# Nanobody mutants against a Sphingomonas Nif11 family protein

The target is a Nif11 family protein from an unclassified Sphingomonas.

Target sequence: MSLANALRFLEQLERDSVLRSELAQLAGTTDLSRVAGFASDHGFPCVAPELRQAWRKRRMLQAAVEHAARIQANKPIA

Starting nanobody, numbered sequentially rather than by an antibody scheme: QVQLVESGGGLVQAGGSLRLSCAASGSLPIIFESGWYRQAPGKQRELVAAIDDEGSLTYADSVKGRFTLSRDNAKNTVYLQMNSLKPEDTAVYYCNVETVRSYWGQGTQVTVSS

Structure prediction before any mutation:
């Protein structure tokens, strides 16, 4: 179980619509412990705190990428 | 396919109250955070209130003490109680649900007249 497995699971969820649909059919999708069980059964052993931490890291990275893109878009055209 | 359905917006006098609600139609795979953002004309969209999977609440400083976010997990619904409304609260209010993807409602207009 690790934060790295949680990160890999969230990456797979983002790009795999079938996996997202399978997870959405589970009751208690707001219960991260059940979600971690689903992730572990799919080859991503992790626990609920690791899923939460992984999501926070992805959110922070996405915010940094969006900021960098805004800076690049505002550069003068040479 | 998941849709977020917002309701409760409208026109109200300054000092009045409104209650916004947002319900998900369909099943969401995972919910890390739910809440409300708002956007006034000519301004950037800003966070108003959010609640995470542990129930921890975050409010914008401009709404603290006046707005209350709550969640009904059984209905996958979030509510924003807006009291002591001011003209500067006038905006389109958007429901937001954060999974591995961001889901947004279509927006509901709130107009506060002086």

All structures here are computer models, and the binding outcomes are predictions drawn from them, not measurements.

## CDR1 and its neighboring loops

Does F32L hurt the binder's binding? Yes, it is predicted to hurt badly. The binder's Phe32, in CDR1, nestles against the target's Leu10, Leu32, Leu51, Arg52 and Trp55, while the mutant has no reliable docked position. Leucine is also hydrophobic, but probably cannot fill this site as the broad aromatic ring does. The starting design remains the template, the best design so far.

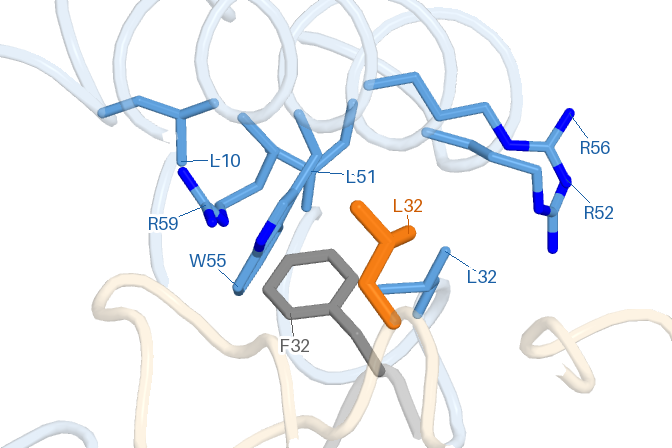
F32L beside target Leu10, Leu32, Leu51, Arg52 and Trp55, with the old side chain gray, the new one orange and the target's residues blue. Only one of the repeated predictions is pictured each time, with dashes for its possible hydrogen bonds; only those that persist from model to model count as bonds in the text.

Does P29A/D53A/R101H make this binder stickier to the target? Yes, stickier in the model. In CDR1, Ala29 keeps proline's contacts with target Arg20 and Leu23. In CDR2, Ala53 gives up a salt bridge to target Arg52 but touches Thr30 as well as Leu32. In CDR3, His101 retains the hydrogen bond to target Glu14's backbone and rests against Glu14 and Arg20, plausibly easing the repulsion between two arginines.

Elsewhere, the binder's framework Asn76 gains a hydrogen bond to target Thr29, while its Ser27, Leu28 and Ile31 lose their holds on Ala24, Thr29 and Thr30, respectively. No single mutation can take the credit, and all three enter the template.

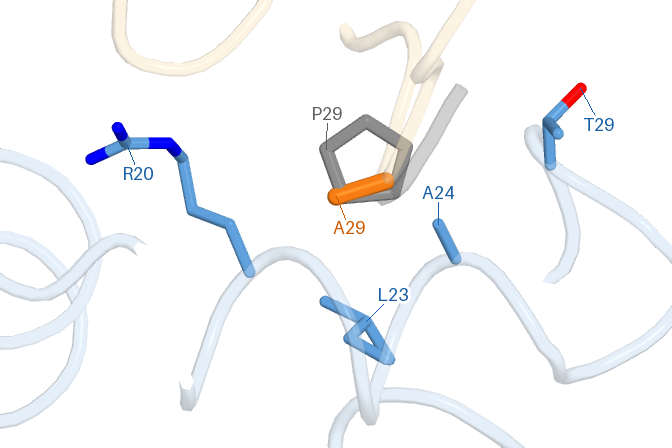
P29A with target Arg20, Leu23, Ala24 and Thr29.

Does L28N damage binding to the target? It does; predicted binding suffers severely. The binder's Leu28 only grazes target Ala24 and Thr29, yet with polar asparagine the complex cannot be modeled convincingly. Such light contacts do not explain the loss, though the residue may help shape CDR1.

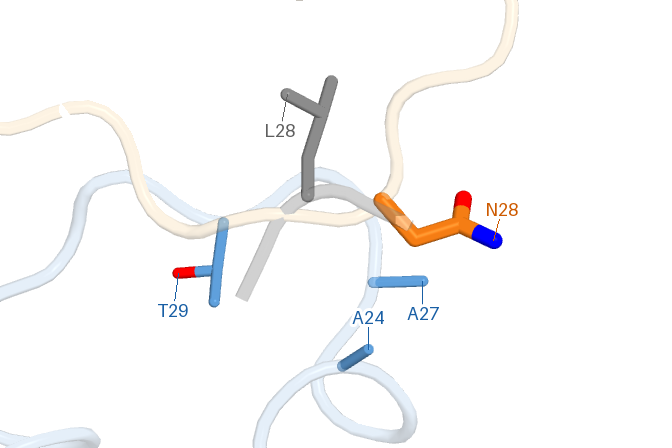
L28N near target Ala24, Ala27 and Thr29.

Is L28I harmful to binding? No, it is predicted to help. Isoleucine sits against target Thr29, which leucine only brushed, and the binder's Ala29 picks up target Ala24. Branching closer to the backbone may seat this hydrophobic side chain more snugly. L28I joins the template.

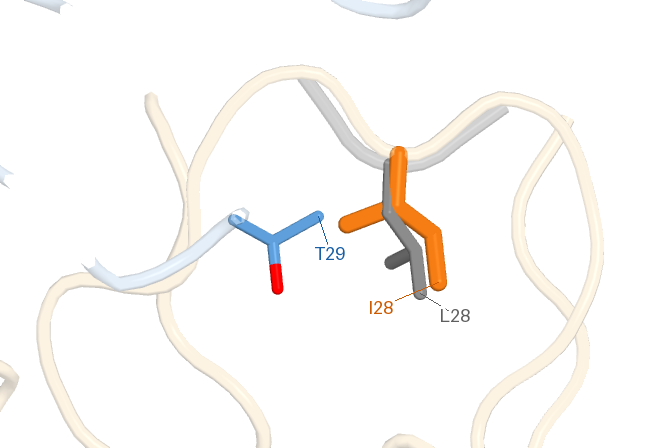
L28I next to target Thr29.

Is the I30T/F32H/E54Q mutant stickier? No, it is expected to be far less sticky, and it finds no dependable pose. In the template, Ile30 lies against target Thr30, Leu32 and Val35, Phe32 against Leu10, Leu32 and Trp55, and CDR2's Glu54 pairs with Arg52. The mutant makes two hydrophobic side chains more polar and removes a charge, any of which could be responsible.

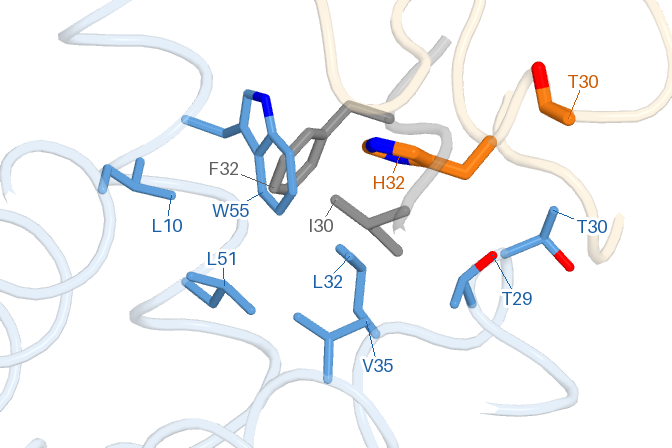
F32H and I30T among target Leu10, Thr30, Leu32, Val35 and Trp55.

## CDR3 and the first two loops

Does T99D damage the interaction? It does; computed binding falls sharply. The binder's Thr99, in CDR3, forms a backbone hydrogen bond to target Trp55, whereas Asp99 scarcely reaches that residue. Since the lost bond belongs to the main chain, aspartate may act by shifting the loop. A new contact between binder Ile31 and target Thr30 does not compensate.

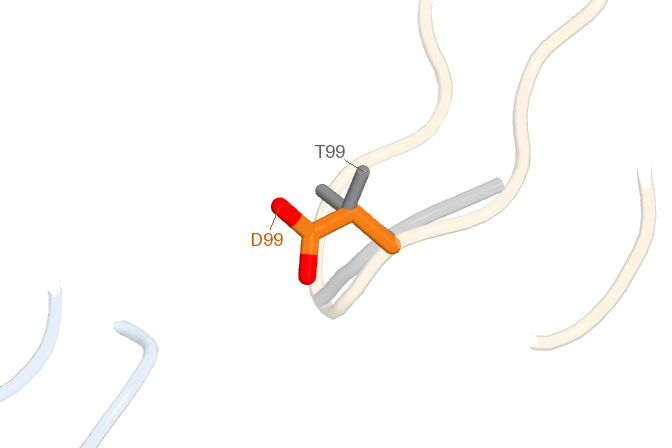
T99D, with no target residue close enough to be drawn.

Does S27Y hurt binding? Yes, the model predicts weaker binding. At this CDR1 position, serine and tyrosine both merely skim target Ala24. The large ring adds no useful contact, but the contacts do not show why it should be worse.

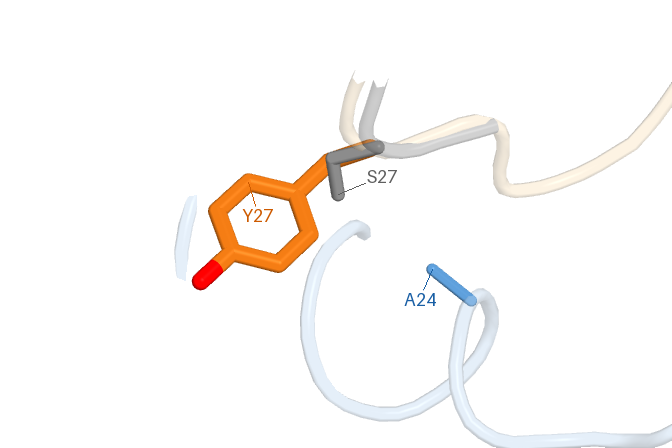
S27Y near target Ala24.

Does I30R/I31P/A53V make the binder stickier? No, much less sticky by prediction, with no trustworthy placement on the target. Arginine brings a charge to where Ile30 meets target Leu32 and Val35. Proline lacks the amide hydrogen and may disrupt Ile31's main-chain hydrogen bond with target Thr29. Valine adds bulk where Ala53 meets target Thr30 and Leu32. These possible costs cannot be separated.

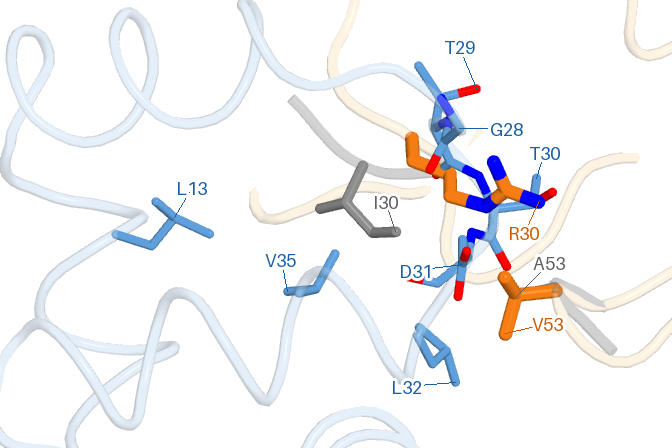
I30R and A53V, with the mutant laid onto the template's pose, near target Thr29, Thr30, Leu32 and Val35.

Does S27Q impair binding to the target? It doesn't; predicted binding is stable. Glutamine reaches target Ser21, where serine only skimmed Ala24, and binder Val100 gains a backbone hydrogen bond to target Arg58. Meanwhile, binder Ala29 loses target Ala24, and binder Asp52 loses its salt bridge to target Arg56. Gains and losses appear to cancel, and the template keeps Ser27.

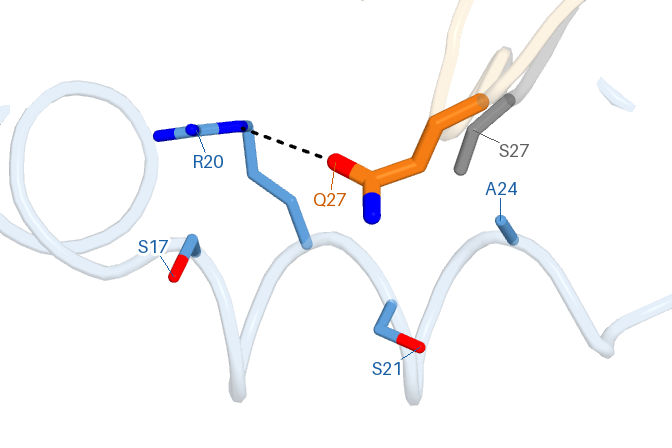
S27Q with target Ser17, Arg20, Ser21 and Ala24.

Does I28F/F32D/E54D hurt the binder? Yes, predicted binding drops steeply, and no credible complex emerges. Phenylalanine enlarges the side chain facing target Thr29, and Asp54 has less reach than glutamate toward target Arg52. Asp32 puts a charge where a ring met target Leu10, Leu32 and Trp55. That is a likely culprit, given F32L, although it is not tested alone.

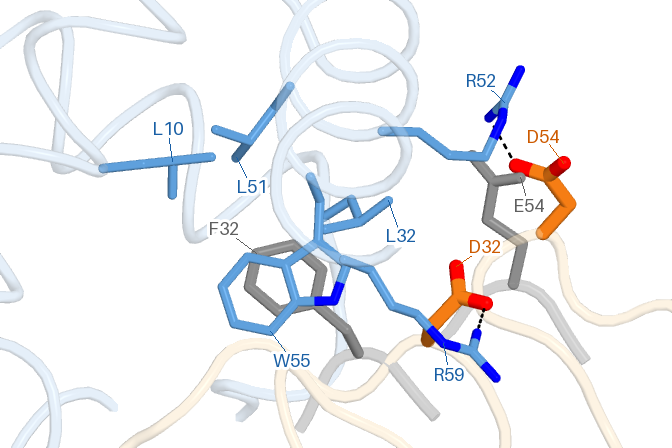
F32D and E54D with target Leu10, Leu32, Leu51, Arg52 and Trp55.

Is the binder stickier with I28E/F32Y/E98N? No, it is modeled as far less sticky, and its position becomes uncertain. Glutamate replaces the hydrophobic contact with target Thr29, and tyrosine adds a hydroxyl to the ring facing target Leu10, Leu32 and Trp55. In CDR3, Asn98 is shorter than the glutamate lying against target Trp55 and Arg59, and lacks its charge. Keeping an aromatic ring at 32 is not enough for this combination.

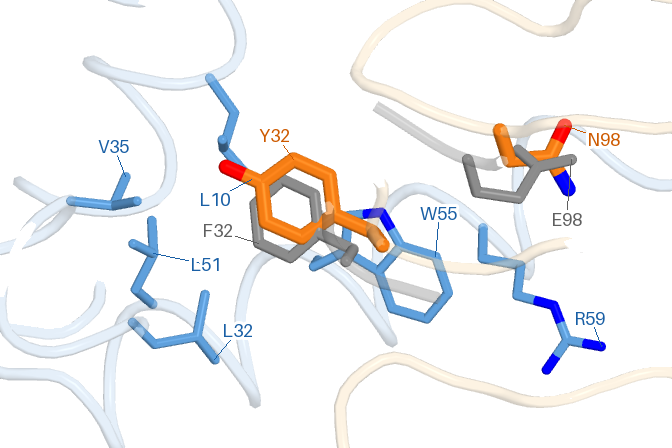
F32Y and E98N with target Leu10, Leu32, Trp55 and Arg59.

Does H101I damage binding? It does; binding suffers in the prediction. The binder's His101 hydrogen-bonds to target Glu14's backbone and leans on Glu14 and Arg20. Isoleucine has no side-chain donor and makes only glancing contact with either, which probably outweighs binder Val100's added contact with target Leu10.

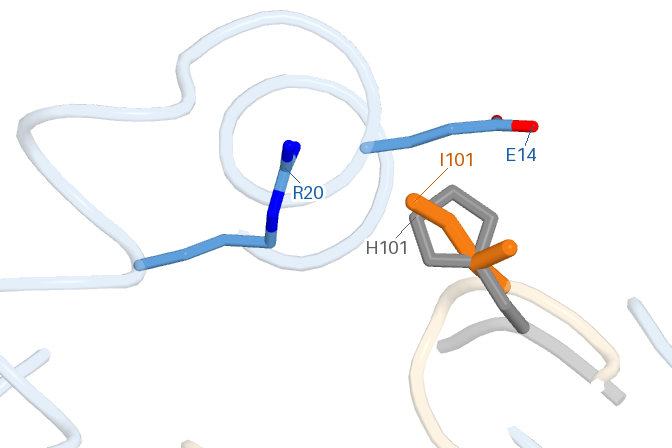
H101I beside target Glu14 and Arg20.

Does A29F/I30N/V100A hurt binding? Yes, heavily in the model, which cannot place the mutant with confidence. Phenylalanine may crowd the spot where Ala29 meets target Arg20, Leu23 and Ala24. Asparagine is a polar substitute for Ile30 against target Leu32 and Val35, and alanine trims Val100's reach toward target Leu13 and Glu14. The share of each is unknown.

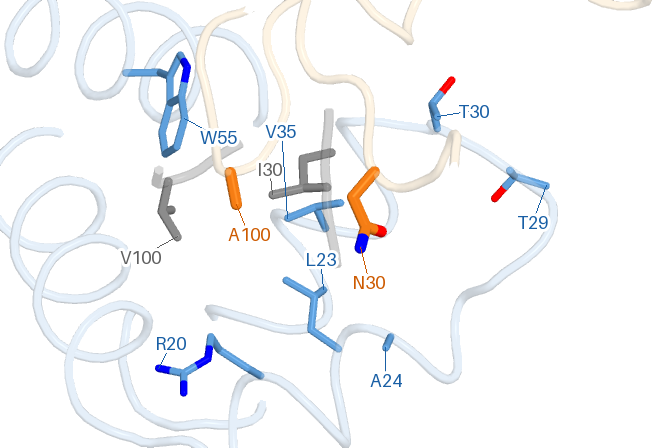
I30N and V100A with target Leu23, Thr29, Thr30, Val35 and Trp55.

## CDR2 and the surrounding contacts

Does D52T make this binder stickier? Yes, it is predicted to be stickier. The binder's Asp52 forms a salt bridge with target Arg56, whereas threonine settles against target Arg52. Binder Phe32 gains a backbone hydrogen bond to that same arginine, while binder Glu33 loses its salt bridge to target Arg59. A small neutral residue may allow a closer fit that is worth more than the two ion pairs. D52T enters the template.

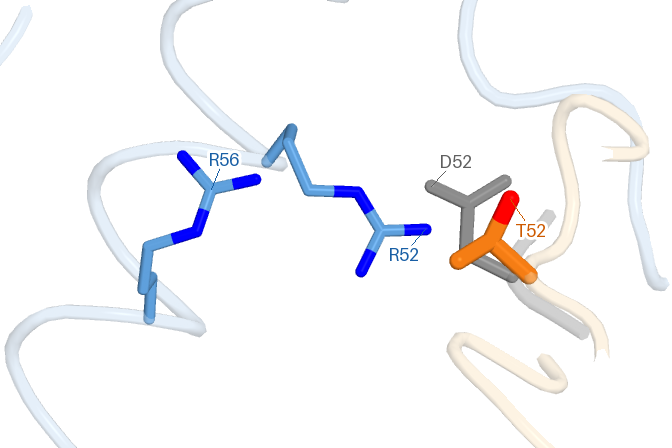
D52T with target Arg52 and Arg56.

Does T52S damage binding to the target? It doesn't; computed binding holds about level. Serine has only faint contact with target Arg52, so threonine's methyl group seems to matter little. This suggests that D52T's benefit comes mostly from replacing aspartate with something small and uncharged. The template keeps Thr52.

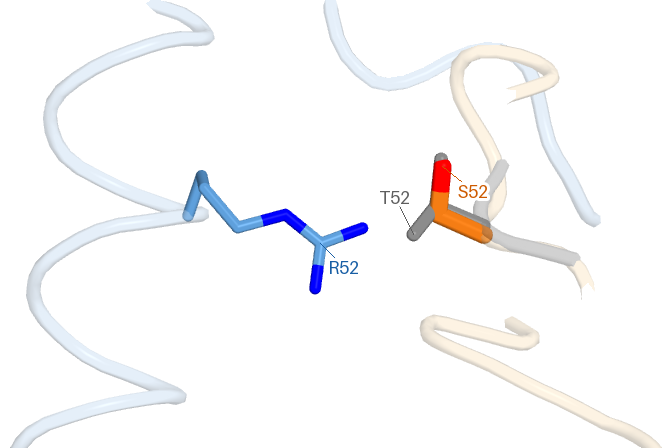
T52S next to target Arg52.

Does I28V/I31F/H101F hurt the binder's binding? Yes, it is expected to hurt greatly. Val28 loses isoleucine's contact with target Thr29 and just brushes Ala24. Phe31 touches target Thr30 but loses the main-chain hydrogen bond with Thr29. Phe101 still lies against target Glu14 and Arg20, but without histidine's hydrogen bond. The binder's Asn76 also lets go of Thr29, and its Val100 of Glu14. Weakening both sites probably explains the drop, though no single mutation can be blamed.

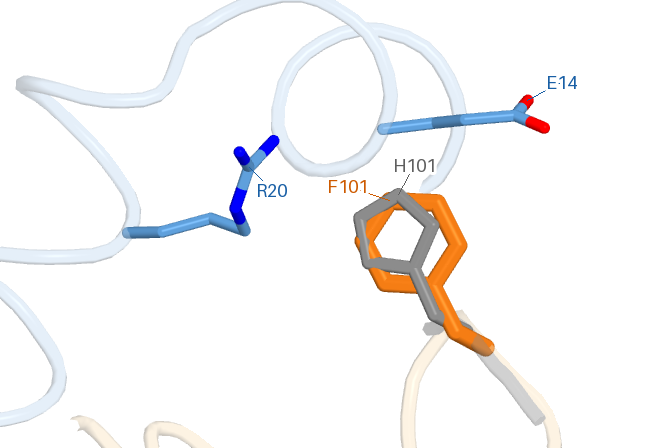
H101F beside target Glu14 and Arg20.

## What this target wants

The best design carries L28I/P29A/D52T/D53A/R101H. It has a confidently modeled interface and is predicted to bind far better than the starting nanobody.

Its sequence is: QVQLVESGGGLVQAGGSLRLSCAASGSIAIIFESGWYRQAPGKQRELVAAITAEGSLTYADSVKGRFTLSRDNAKNTVYLQMNSLKPEDTAVYYCNVETVHSYWGQGTQVTVSS

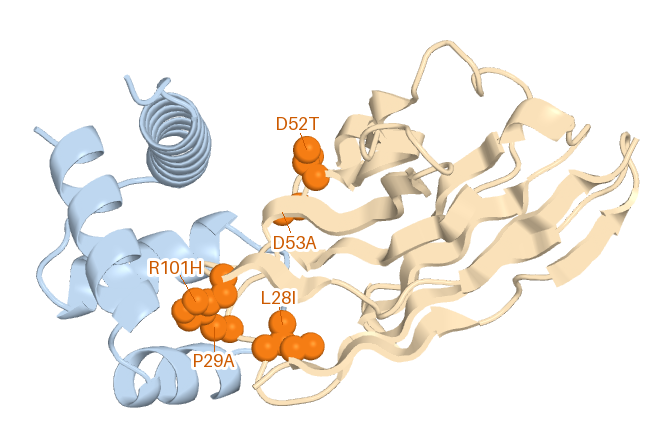
The whole final complex, with the target pale blue, the binder pale orange and the side chains that differ from the start as orange spheres.

The predictions favor a hydrophobic center in CDR1: Phe32 against target Leu10, Leu32, Leu51 and Trp55, flanked by Ile30 against Leu32 and Val35. At binder position 28 they prefer isoleucine, which meets target Thr29 alongside hydrogen bonds from the binder's Ile31 backbone and Asn76. Alanine suffices at binder positions 29 and 53, though neither is tested alone.

In CDR2, the models favor small, neutral threonine or serine at 52, and the best design retains Glu54 paired with target Arg52. In CDR3, they favor Thr99, whose backbone bonds to target Trp55, and a hydrogen-bonding side chain such as histidine at 101, facing target Glu14 and Arg20. Binder Glu98 pairs with target Arg59 and Val100 meets target Leu13 and Glu14, but both are changed only in combinations.

The predictions argue against replacing Phe32, even with leucine, and against tyrosine at 27, asparagine at 28, aspartate at 99 and isoleucine at 101. Despite the target's many arginines, they do not reward every salt bridge, and appear to favor close fit and preserved backbone hydrogen bonds over extra negative charge.